Side-chain changes in a minibinder designed against a mycobacterial HepT toxin

The target was the type VII toxin-antitoxin system HepT family RNase toxin from Mycobacterium sp., possibly a single domain of it.

Target sequence: FLTAIEGCISIAHHVAASEGWEAPDSNADAMRSLGRHGVISAELAGVMARAAGFCNLLVHRYETIDDNAVVSFLDHLDQLDYYIGSALGWLEA

Starting binder sequence: SYGSVRELVRDMKGRVRKIANKYQAKLRATSDKKERARIRRAKRGDLIALMRVIFPIAQHFRRQMHRRMKRIAEILVERAGAPALPLLRMFQ

This is the structural model for those sequences.
Amino acid sequence: FLTAIEGCISIAHHVAASEGWEAPDSNADAMRSLGRHGVISAELAGVMARAAGFCNLLVHRYETIDDNAVVSFLDHLDQLDYYIGSALGWLEA
Amino acid sequence: SYGSVRELVRDMKGRVRKIANKYQAKLRATSDKKERARIRRAKRGDLIALMRVIFPIAQHFRRQMHRRMKRIAEILVERAGAPALPLLRMFQ
Repeated sequence: FLTAIEGCISIAHHVAASEGWEAPDSNADAMRSLGRHGVISAELAGVMARAAGFCNLLVHRYETIDDNAVVSFLDHLDQLDYYIGSALGWLEA
Repeated sequence: SYGSVRELVRDMKGRVRKIANKYQAKLRATSDKKERARIRRAKRGDLIALMRVIFPIAQHFRRQMHRRMKRIAEILVERAGAPALPLLRMFQ
């Protein structure tokens, strides 16, 4: 799960470089750059720019699991899938 | 079985909601601190059991995601050459 987000971040930087866009100044900026150029939706770009490791709590602390943590895990999985589908579709268009 | 991540997420969110509603009703019925603690522990147990269902299915979709990211990297190497090779190595 953590490796997948690292992969998405790296893809964002490489897409920006391949297209010759201004080099992003952070991982969050790389995600926002993809949104500005239409690779992913602006809403998804905002979500990915804010992406955080809340899912790691489920792995390490069953005593603290609640319904918000399960929903967050599911949302992160959905966001990764949407990102990857959007980026791949953009590249293949 | 699930044909998509969206379908998995939709179904599992529904199951989380059912768990939440079940224990919300139980908590509304009592103010006793010991009984409320037991109810919260039972809810946590149901959520852990649900995660045991979710994780294997999510792992299946994560393998699909890995293959699709590798395909993205392959396309970028084809277009940009050597500068994109570190990305492709990430998914080898």

All structures and all changes in binding described here were predicted, and none was measured.

In the Met65Ile variant, predicted recognition of the target was about the same as for the starting binder, which remained the baseline. Met65, on the binder's second helix, had rested against target Leu77, Leu80, Asp81 and Ile84. The shorter isoleucine kept all but Leu77, suggesting that another hydrophobic side chain could serve on this largely nonpolar patch.

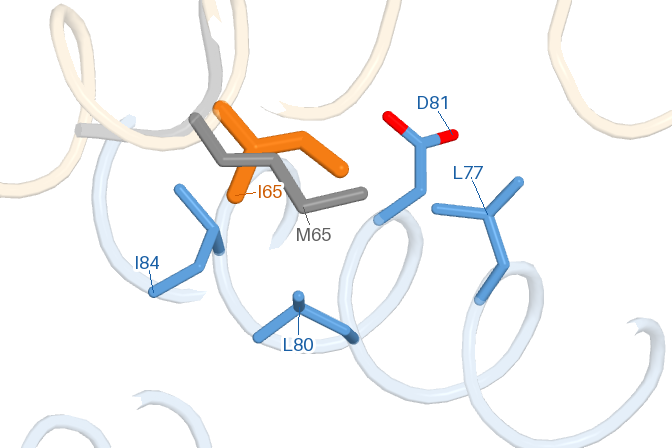
Met65Ile near target Leu77, Leu80, Asp81 and Ile84, with the old side chain gray, the new one orange and target residues blue. Here and below, any dashes link polar atoms that lie close in one sampled model; a bond that most other predictions lack is treated as absent in the text.

Ile72Glu, also on the second helix, sent predicted binding far below the baseline. Ile72 had sat among target Ile11, Ala87, Leu88 and Leu91. The variant could not be placed reliably on the target, probably because burying a carboxylate among these nonpolar residues is costly.

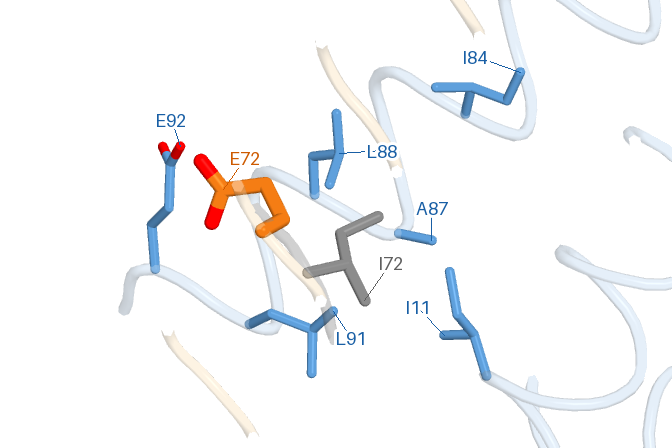
Ile72Glu with target Ile11, Ala87, Leu88 and Leu91.

The next design combined Lys43Trp and Phe55Arg on the second helix, which together helped predicted binding. Lys43 had formed a salt bridge with target Asp67, whereas tryptophan both hydrogen-bonded to that residue and lay against it. Phe55 had touched target Phe73, but arginine found no stable partner. Neither change could be credited separately, and both were carried into the new baseline.

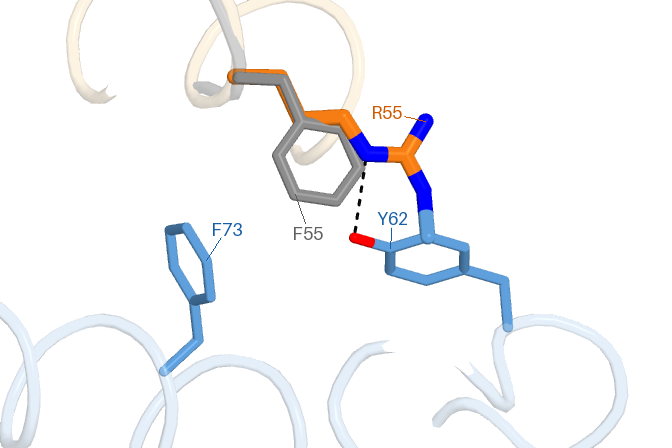
Phe55Arg with target Tyr62 and Phe73.

With Leu87Met present on the third helix, the binder's hold was predicted to loosen. Methionine met the same target residues as leucine, Ser10, Ile11 and His14, so the contacts did not explain the loss. The branched, less flexible leucine may have fitted this surface better.

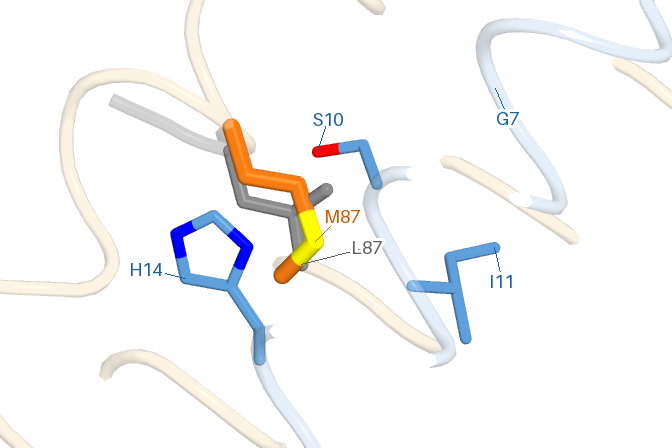
Leu87Met with target Ser10, Ile11 and His14.

In the Val5Asp and Leu47Trp variant, modelled recognition was poorer. Val5, on the first helix, had contacted target Leu77, Asp78 and Asp81; aspartate made no lasting contact, plausibly repelled by the acidic residues. On the second helix, Trp47 gave up leucine's contact with target Asp66, hydrogen-bonded to Asp67 and reached Val71. Binder Lys13 also lost its salt bridge to target Asp75. Either change could have been responsible.

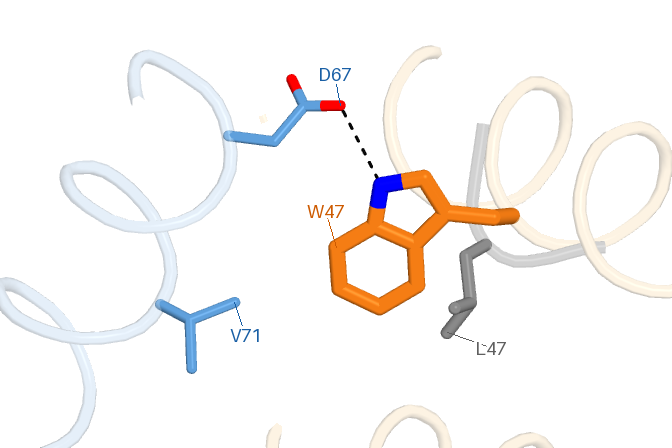
Leu47Trp with target Asp67 and Val71, the old binder overlaid on the new pose.

Leu47Lys and Arg68Leu, both on the second helix, left computed binding far below the baseline, with no dependable model of the complex. Leu47 had lain against target Asp66 and Asp67, while Arg68 had paired with Asp81 and leaned on Ile84 and Leu88. Leucine could not supply that salt bridge, a possible cause, although the lysine's share was unknown.

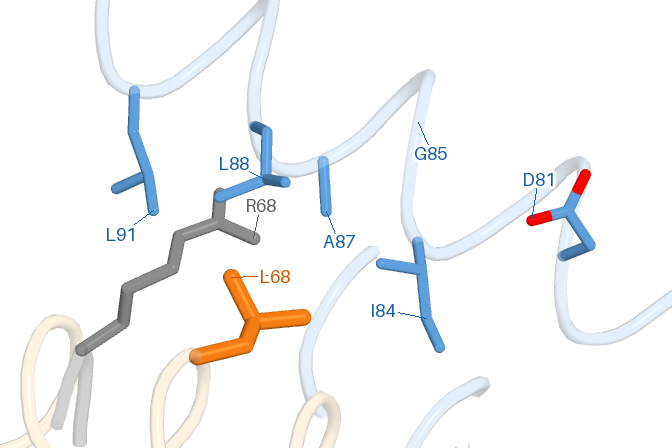
Arg68Leu with target Asp81, Ile84 and Leu88.

Met65Gln came next, and it hurt predicted binding. Glutamine stayed against target Leu80 and Ile84 and added hydrogen bonds to Asp81 and the Leu77 backbone. Since isoleucine had been tolerated here, the site appeared to favor nonpolar character, and the new bonds may not have repaid the cost of removing water from an amide.

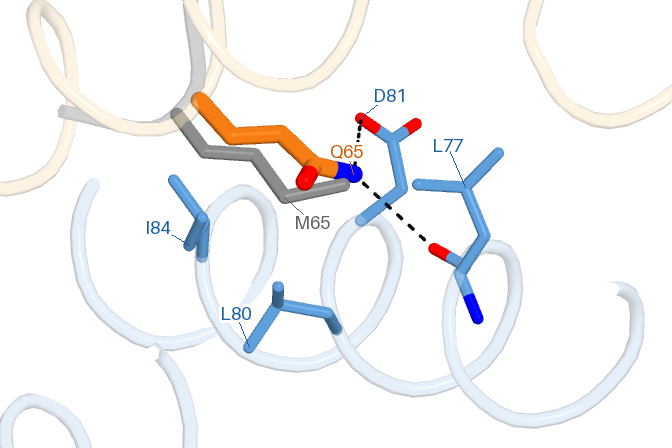
Met65Gln with target Leu77, Leu80, Asp81 and Ile84.

When Arg62Pro and Arg68His were present on the second helix, the predicted hold loosened greatly. Proline lost the contact that Arg62 had made with target Phe1. His68 retained Ile84 but neither Leu88 nor the Asp81 salt bridge. Proline's tendency to disrupt helices and the missing charge pair were both plausible causes.

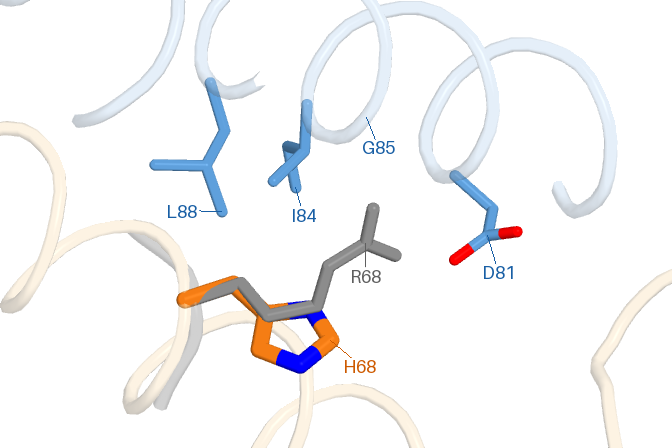
Arg68His with target Asp81, Ile84 and Leu88.

In the Arg55Trp and Met69Arg variant, predicted recognition was much poorer. Trp55 reached target Phe73, where arginine had lacked a stable partner. Met69, on the second helix, had covered target Ala4, Gly7, Ile11 and Ile84, but Arg69 kept only Ala4 and Ile84. A charge in this nonpolar pocket was a likely liability, though it was not tested alone.

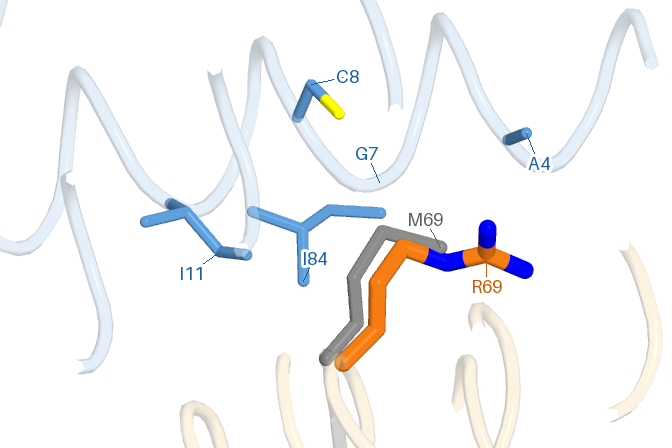
Met69Arg with target Ala4, Gly7, Ile11 and Ile84.

Arg55Leu with Met90Arg brought computed binding down relative to the baseline. Leu55 gained contacts with target Val59 and Phe73. On the third helix, Arg90 kept methionine's contacts with target Glu6 and Ser10, lost Gly7 and formed no salt bridge with the glutamate. Added nonpolar contact at position 55 was thus not enough to benefit this pair.

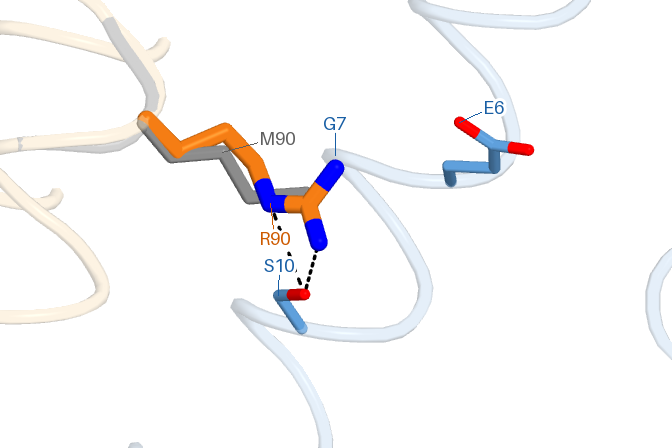
Met90Arg with target Glu6, Gly7 and Ser10.

Another design joined Arg55His to Leu87Met, and the pair hurt predicted binding severely. Histidine, like the arginine before it, had no persistent target contact, and Met87 again preserved leucine's partners, target Ser10, Ile11 and His14. The loss exceeded that from Leu87Met alone, suggesting an added cost from histidine that the contacts did not reveal.

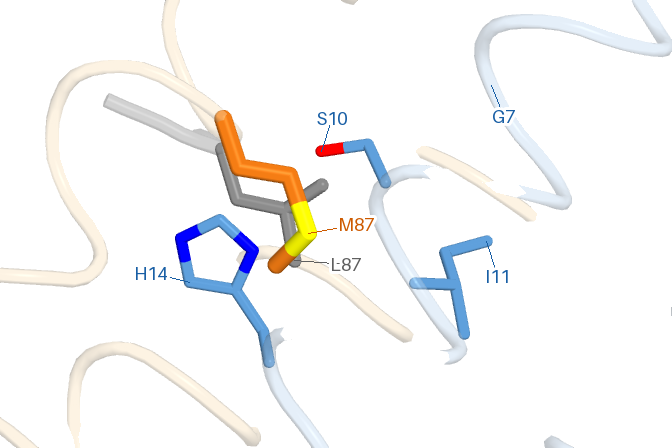
Leu87Met, made alongside Arg55His, with target Ser10, Ile11 and His14.

With Ile72Val in place, the binder's hold was expected to loosen. Valine still touched target Ile11, Leu88 and Leu91 but no longer reached Ala87, and binder Leu76 lost target His14. Taken with the glutamate result, this implied that the pocket needed a side chain both nonpolar and large enough to fill it.

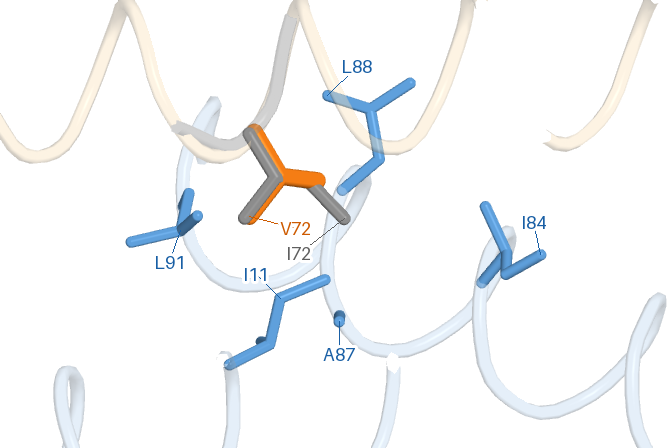
Ile72Val with target Ile11, Ala87, Leu88 and Leu91.

In the Arg62Asp variant, predicted recognition was essentially intact, and the baseline was retained. Aspartate exchanged the contact with target Phe1 for one with Leu2 and hydrogen-bonded to the backbone of Thr3 and Ala4. Binder His66 gained a hydrogen bond to target Thr3, while binder Arg68 and Leu76 lost some packing. Gains and losses may have cancelled, and a positive charge seemed unnecessary here.

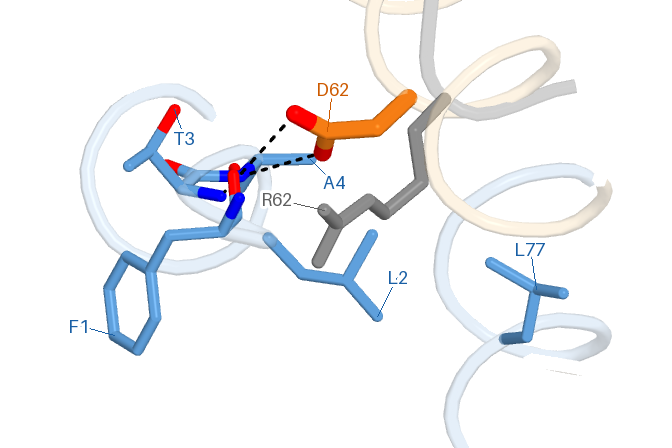
Arg62Asp with target Phe1, Leu2, Thr3 and Ala4.

Arg6Lys on the first helix, together with Leu87Tyr, put modelled binding far below the baseline. Lysine preserved arginine's salt bridge to target Asp78. Tyr87 kept target Ser10 and His14 but lost Ile11, as did binder Met69. The bulky ring may have disturbed packing around Ile11, although a cost from the lysine could not be excluded.

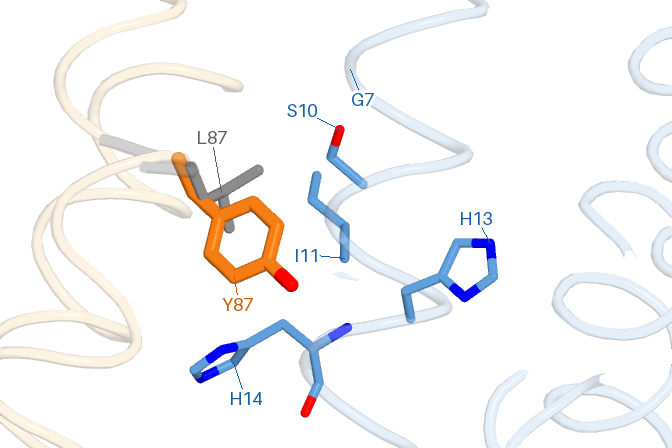
Leu87Tyr with target Ser10, Ile11 and His14.

Met69Ile was examined next, and it helped predicted binding. Isoleucine kept target Ala4, Ile11 and Ile84 while giving up Gly7, and binder His66 now settled against target Thr3 and Ala4. A compact, branched side chain may have suited the nonpolar pocket and let this part of the helix sit closer. This design became the baseline; in its model, binder Arg55 also hydrogen-bonded to target Tyr62.

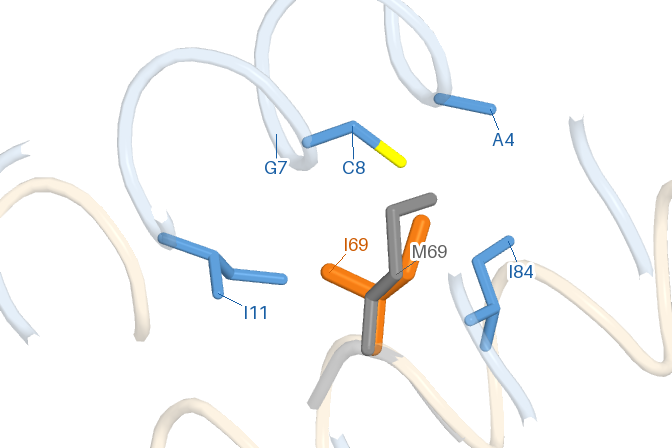
Met69Ile with target Ala4, Gly7, Ile11 and Ile84.

Once Leu87Lys was introduced, the predicted hold loosened sharply. In the new baseline, Leu87 had rested on target Gly7 and Ile11, whereas lysine only grazed Ser10. Binder Leu85 and Leu88 picked up target His14, apparently without compensating. A charged side chain was probably poor cover for this nonpolar spot.

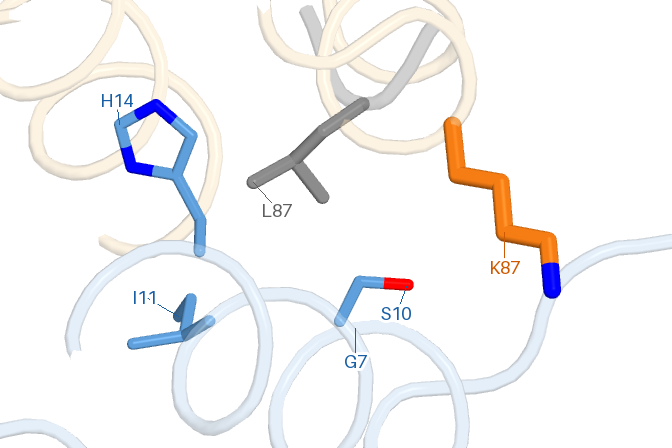
Leu87Lys with target Gly7, Ser10, Ile11 and His14.

In the Arg6Gln variant, computed recognition was much poorer. Arg6 had lain against target Asp78 and formed a salt bridge with it, but the shorter, neutral glutamine scarcely reached it. Binder Ile48 and Arg55 also lost interactions with target Tyr62, so the charge pair may have helped position the whole binder.

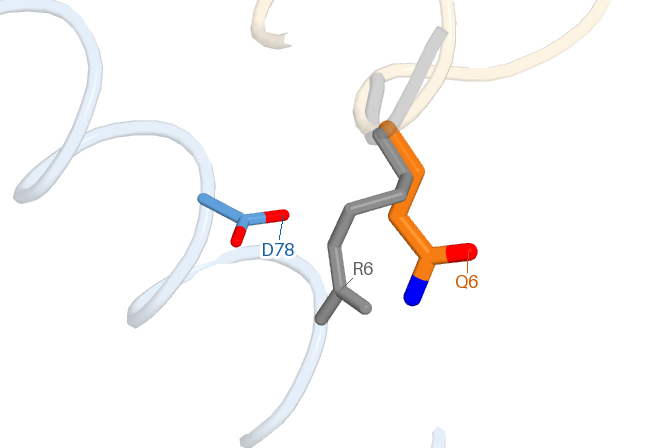
Arg6Gln with target Asp78.

Ala58Leu and Arg71His, both on the second helix, took predicted binding far below the baseline. Leu58 touched target Phe73, as alanine had. His71 kept target Leu88 but replaced arginine's salt bridge to Glu92 with a hydrogen bond, and binder Trp43 lost target Asp67. Crowding at position 58 or the weaker polar pairing could have contributed; the two were not separated.

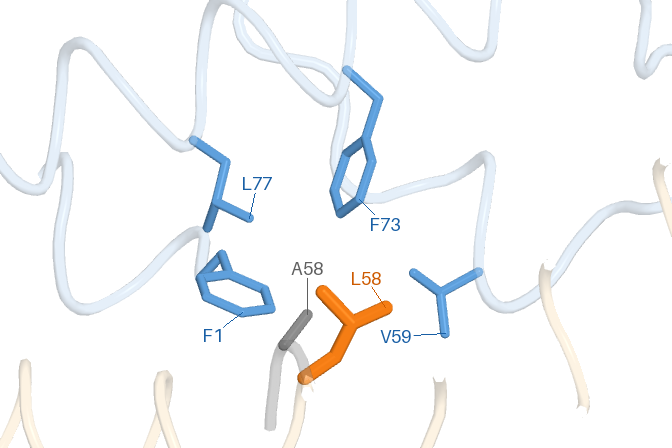
Ala58Leu with target Phe1, Val59, Phe73 and Leu77.

The best design overall carried Lys43Trp, Phe55Arg and Met69Ile. It was predicted to bind far better than the starting binder, with a confidently modelled interface.

Final binder sequence: SYGSVRELVRDMKGRVRKIANKYQAKLRATSDKKERARIRRAWRGDLIALMRVIRPIAQHFRRQMHRRIKRIAEILVERAGAPALPLLRMFQ

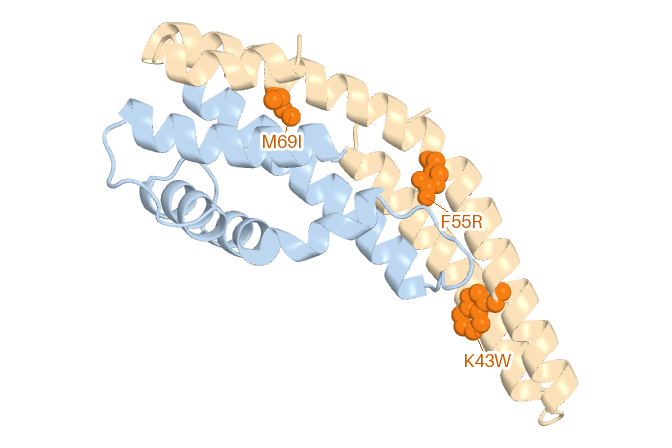
The final complex, with the target pale blue, the binder pale orange and side chains that differ from the start as orange spheres.

The predictions favored a closely fitted hydrophobic center on the binder. Isoleucine was preferred at positions 69 and 72, facing the target surface formed by Ala4, Ile11, Ile84, Ala87, Leu88 and Leu91. Leucine was preferred at position 87, beside target Gly7 and Ile11, and either methionine or isoleucine served at position 65, against target Leu80 and Ile84.

Around that center, the predictions favored positive side chains facing the target's acidic residues. The clearest case was binder Arg6 with target Asp78; support for Arg68 with Asp81 and Arg71 with Glu92 came only from paired changes. Binder Trp43 and Arg55, facing target Asp67 and Tyr62, were favored as a pair, while position 62 accepted arginine or aspartate. The models argued against charged or polar side chains in the hydrophobic center, shortening Ile72, replacing Leu87 and giving up salt bridges, and extra hydrogen bonds alone did not ensure better predicted binding.